Side-chain mutations in a three-helix minibinder against a bacterial receiver domain

The site studied here poses a mixed chemical problem. Along one helix of the target, the greasy side chains A16, V17, F20, I21 and L25 form a surface that avoids water, with D15 bringing negative charge at one end and K28 positive charge at the other. P121 and L122, on a nearby loop, widen the greasy area. A binder has to cover this surface while answering two opposite charges. The target is a response regulator receiver domain from Mucilaginibacter, a member of a family that typically receives a phosphoryl group on a conserved aspartate. Every structure and every binding effect described below is a computer prediction, not a laboratory measurement.

Target sequence: MNYNQTTNVLIIDDDAVNNFIAETLIKKAAKDAEITICLNGQEAIEQLLSIKQSSGKLPRFIFLDIAMPVMDGWKFLDEYHRLKLGDGSNSEIIMVSSSRFRHDIDRALGNAIVKEYVKKPLSMELVKRILRVDHHDNW

The binder is a 73-residue minibinder that meets the site with helices 2 and 3 and the loop between them. Each variant is compared with the running best, which at first is the starting design.

Starting design: SERERFKRLFMRRIRAVASEDARESFEEVRREMLRLIRELGFDDEMQEEFIELKIILDRAKERRERRERRRAQ

1. L34T, on binder helix 2, is expected to hurt binding badly, so the running best is unchanged. L34 lies against target F20. The model gives no trustworthy placement for T34, so its contacts cannot be read. Threonine is smaller and more polar than leucine, which probably makes it a weaker partner for a greasy ring.

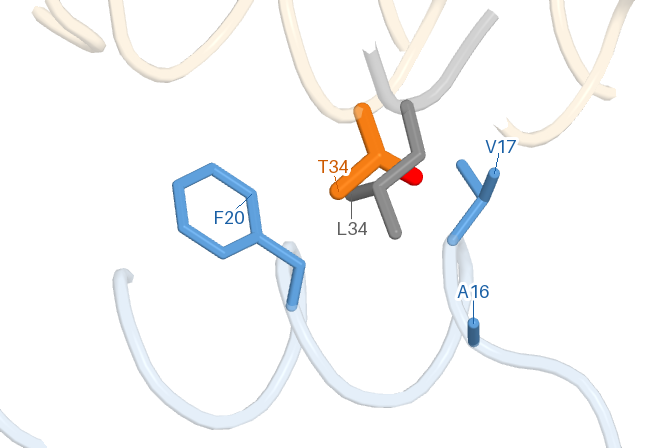
Close-up of L34T, with the old side chain in gray, the new one in orange and target residues A16, V17 and F20 in blue. Throughout, dashed lines are the polar contacts of just the one model drawn; the text goes by what most predictions agree on, which may be fewer bonds.

2. E62Y, on helix 3, is a poorer predicted binder than the running best and is not kept. E62 only grazes target S98 and F101, at the edge of the site. Y62 has no reliable modelled position, and so slight an original contact does not explain the loss.

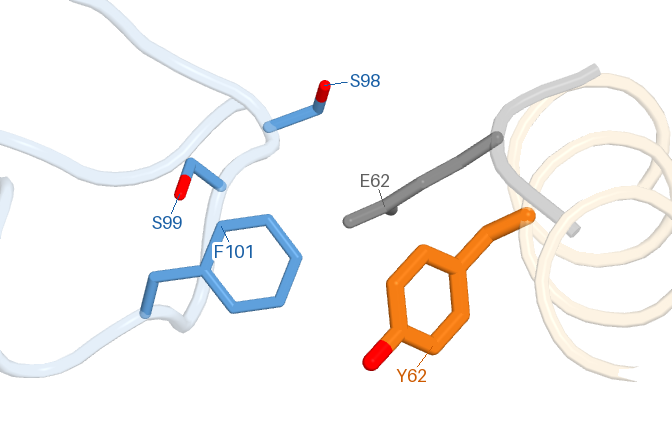
Close-up of E62Y, with target residues S98, S99 and F101.

3. R38Y/E62G pairs a mutation on helix 2 with one on helix 3, and the double variant is predicted to bind more weakly; neither mutation is carried forward. R38 has no lasting contact with the target, and E62 has only its light touch on S98 and F101. Neither new residue is placed with confidence, so the loss can be neither explained nor assigned to one of them.

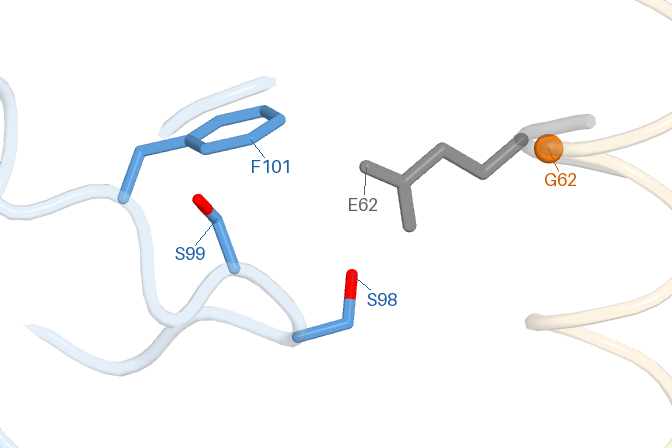
Close-up of E62G, with target residues S98, S99 and F101.

4. L34F is computed to be strongly unfavorable, and L34 stays. This mutation keeps the side chain greasy but makes it larger and aromatic, where L34T made it smaller and more polar. The pose of F34 against F20 is again unreliable. Taken with L34T, the result suggests that this position needs a greasy side chain of about leucine's size.

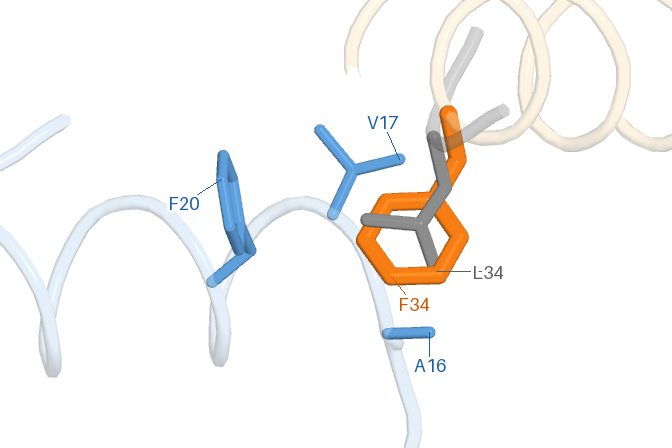
Close-up of L34F, with target residues A16, V17 and F20.

5. R30E, on helix 2, reverses a charge and is predicted to be neutral; the running best remains as it was. R30 forms a salt bridge with target D15 and also rests on V17. E30 keeps the V17 contact but sets a negative charge near D15, while K54 loses its hydrogen bond to N18 and L34 gains contact with A16. The surviving greasy contacts may offset the lost charge pairing.

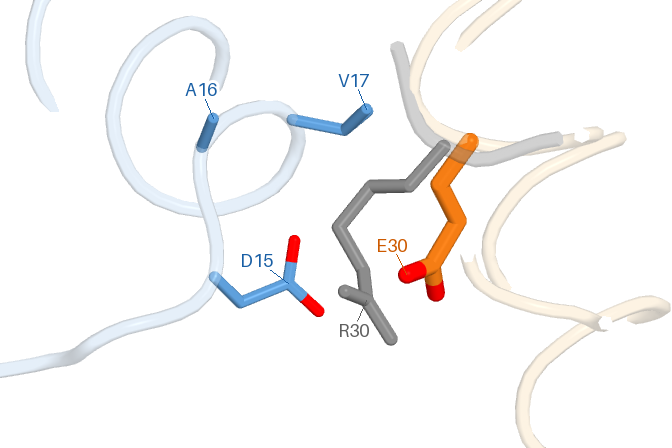
Close-up of R30E, with target residues D15, A16 and V17.

6. I37W, on helix 2, brings a large predicted loss and is dropped. I37 sits against target F20, the same ring that L34 covers. W37 has no dependable modelled position. Tryptophan is much bulkier than isoleucine, so crowding is a plausible cause, though the contacts cannot confirm it.

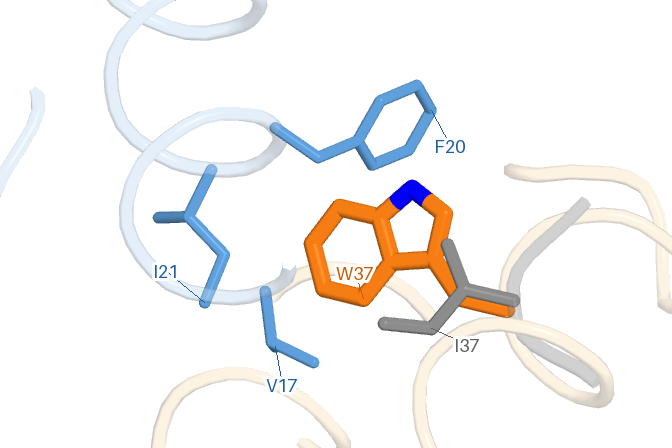
Close-up of I37W, with target residues V17, F20 and I21.

7. Q47L, on helix 3, is a better predicted binder and becomes the running best. Q47 makes only passing contact with target T24, L25 and K28, whereas L47 settles firmly against T24 and K28. Nearby, F50 now reaches V17, F20 and I21, while R30 keeps its salt bridge but no longer packs against D15. Exchanging a polar side chain for a greasy one probably suits this stretch of the helix.

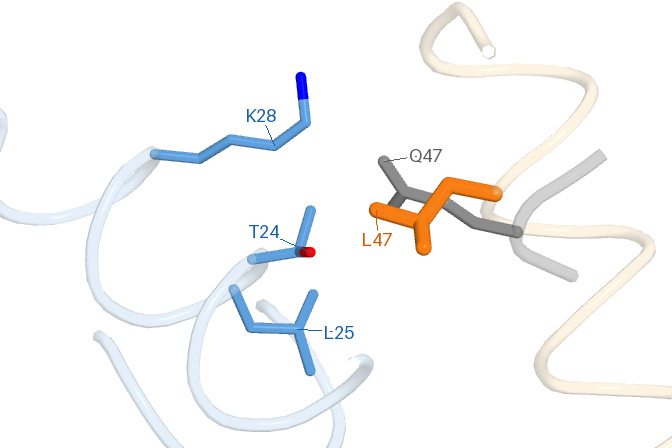
Close-up of Q47L, with target residues T24, L25 and K28.

8. R38D, on helix 2, is expected to hurt binding severely, and R38 is retained. The original arginine has no steady contact with the target, and D38 cannot be placed reliably. The interface therefore offers no explanation for so large an effect.

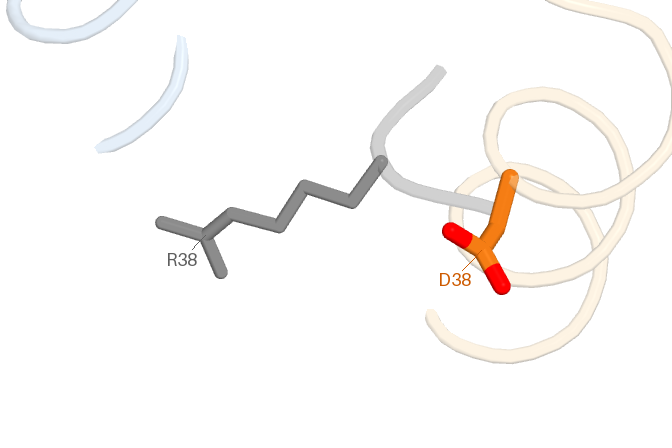
Close-up of R38D, with the variant laid onto the earlier design's pose and no target residue close enough to be drawn.

9. K54Y, on helix 3, leaves predicted binding about level, and the running best keeps K54. The lysine pairs with target D15, hydrogen-bonds to N18 and lies against V17 and I21. Y54 gives up both polar links, keeps V17 and I21, and adds P121. Aromatic contact with the greasy surface may make up for the missing charge.

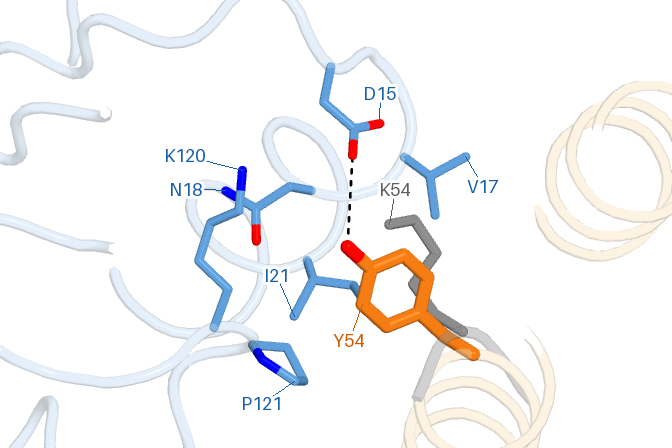
Close-up of K54Y, with target residues D15, V17, N18, I21, K120 and P121.

10. D44Y/D58N, both on helix 3, is a far poorer predicted binder, and both aspartates stay. D44 forms a salt bridge with target K28; D58 sits near D15, where two negative charges should repel. The pair thus removes one apparently useful charge and one apparently awkward one. Neither replacement has a trustworthy pose. Losing the partner of K28 may contribute, but the two effects are not separated.

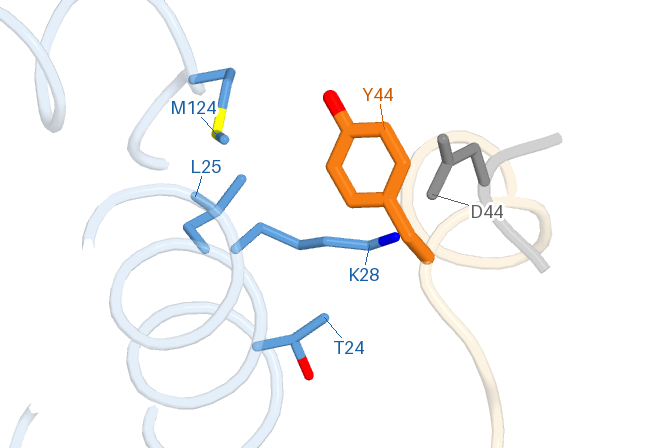
Close-up of D44Y, with target residues T24, L25, K28 and M124.

11. F50V, on helix 3, is predicted to bind more weakly than the running best, which keeps F50. The phenylalanine spans target V17, F20 and I21, while V50 retains only I21. L47 also shifts, gaining I21 and losing K28. Valine is probably too small to cover the same area.

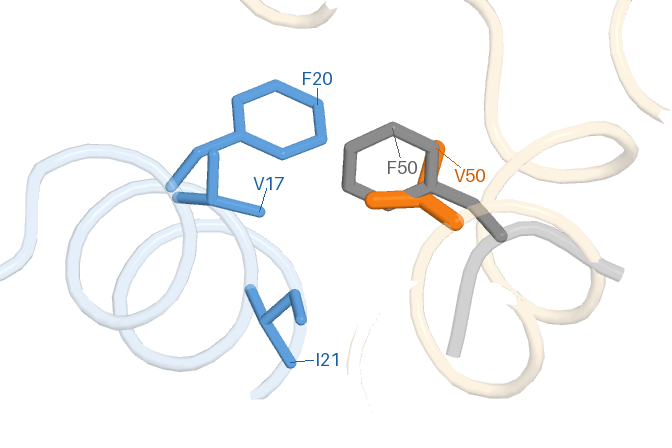
Close-up of F50V, with target residues V17, F20 and I21.

12. I51L, on helix 3, is computed to be highly unfavorable, and I51 remains. In the running best I51 packs against target I21, but L51 has no settled pose. Both side chains are greasy and equal in size, differing only in where they branch, so the contacts do not explain the scale of the loss.

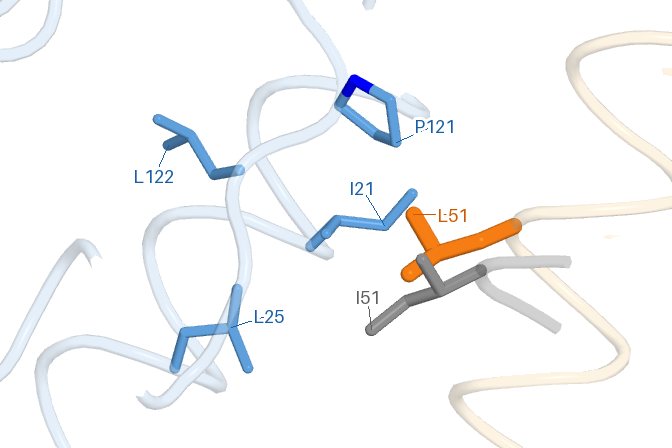
Close-up of I51L, with target residues I21, L25, P121 and L122.

13. R30K, on helix 2, is a predicted gain and joins Q47L in the running best. K30 preserves the positive charge, the salt bridge with target D15 and the contact with V17, and it also packs against D15. That added contact may help, but the change is modest and gives only a partial explanation.

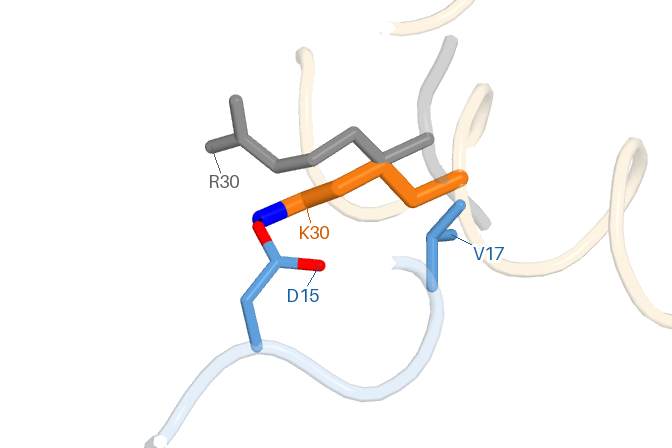
Close-up of R30K, with target residues D15 and V17.

14. K30Y/I55V, on helices 2 and 3, is expected to hurt, so K30 and I55 stay. Y30 loses the salt bridge with target D15 and merely brushes V17, while V55 still meets P121 as I55 does. Elsewhere, F42 loses F20 and T24, F50 loses F20, and L47 and I51 gain L25. The weakened contacts at position 30 may matter, but the two mutations are not tested apart.

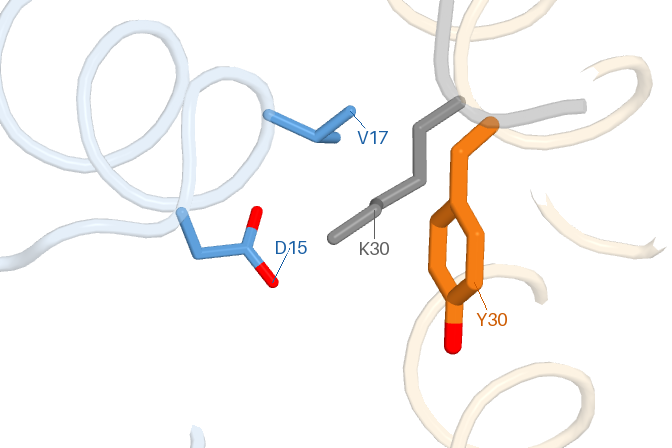
Close-up of K30Y, with target residues D15 and V17.

15. L47Q/F50E, both on helix 3, is predicted to bind much more weakly and is rejected. L47 covers target T24 and K28; F50 covers V17, F20 and I21. Neither new side chain is confidently placed. Putting a polar and a charged group against a largely greasy surface is a likely reason, with the shares of the two unknown.

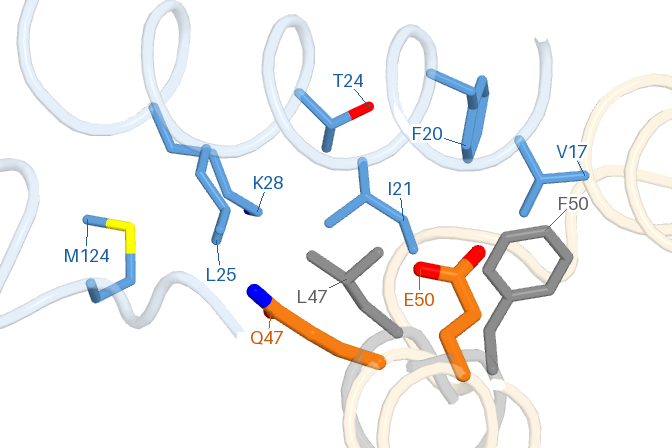
Close-up of L47Q/F50E, with the variant laid onto the earlier design's pose and target residues V17, F20, I21, T24, L25, K28 and M124.

16. F10M/F50L, on helices 1 and 3, is a better predicted binder and becomes the running best. Position 10 has no steady target contact before or after. L50 holds the same three target residues as F50, namely V17, F20 and I21, and M33 now packs against V17. Leucine seems large enough to keep the coverage that V50 loses, but the gain cannot be credited to either mutation alone.

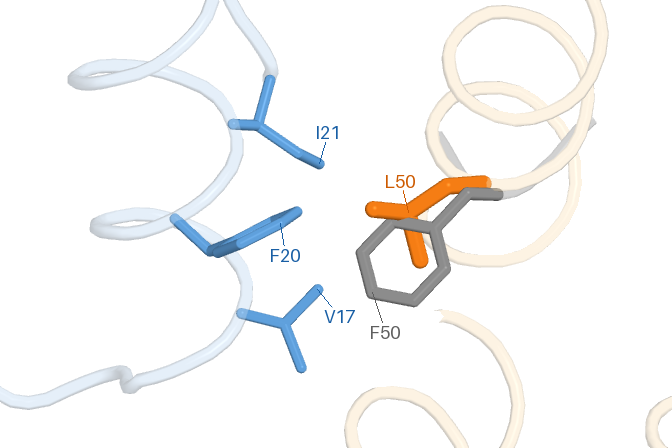
Close-up of F50L, with target residues V17, F20 and I21.

17. E65A, on helix 3, makes no real difference to predicted binding, and the running best keeps E65. Neither the glutamate nor the alanine has a lasting target contact, which fits the neutral result.

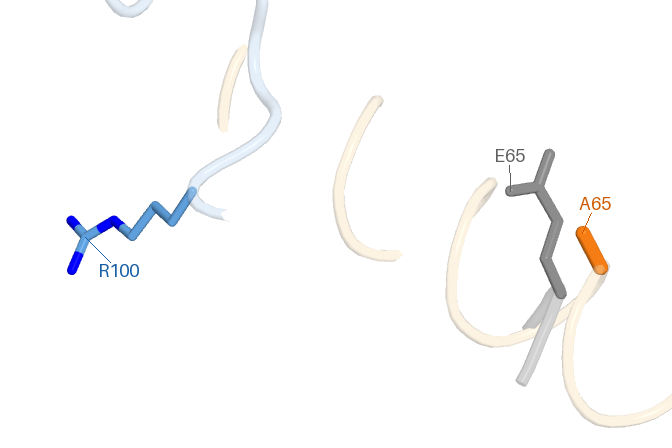
Close-up of E65A, with target residue R100.

18. E65D is likewise computed to be neutral and is not adopted. It keeps the negative charge on a shorter side chain, and D65 also makes no steady contact with the target.

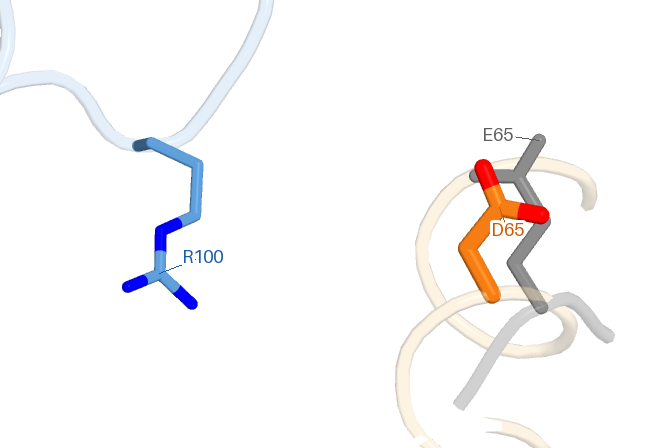
Close-up of E65D, with target residue R100.

The overall best design carries F10M, R30K, Q47L and F50L, and is predicted to bind far more tightly than the starting design.

Final design: SERERFKRLMMRRIRAVASEDARESFEEVKREMLRLIRELGFDDEMLEELIELKIILDRAKERRERRERRRAQ

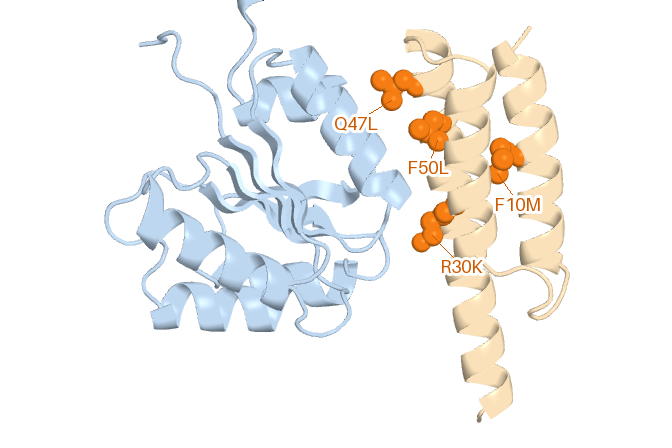
The whole final complex, with the target in pale blue, the binder in pale orange and the side chains that differ from the start as orange spheres.

What this target wants from a binder, as far as the predictions show, is a closely fitted greasy surface with charges at its edges. They favor leucine at 34 and isoleucine at 37, both against F20: threonine or phenylalanine at 34, and tryptophan at 37, are all expected to be very costly. At 47, leucine is favored over glutamine beside T24 and K28. Position 50 needs a greasy side chain long enough to span V17, F20 and I21; leucine does so, though its gain came together with F10M, while valine falls short. Isoleucine is strongly preferred to leucine at 51, for reasons the contacts leave open.

Charge calls for more caution. Lysine is the best residue tried at 30, near D15, yet glutamate there matched arginine, and tyrosine at 54 matched lysine, so no single salt bridge with D15 looks indispensable. Keeping D44 opposite K28 is sensible but was tested only alongside D58N. The predictions also advise against polar or charged groups at 47 and 50 together, and against changing E62 or placing aspartate at 38, even though those two positions touch the target little or not at all. Position 65 appears free to vary, at least to alanine or aspartate.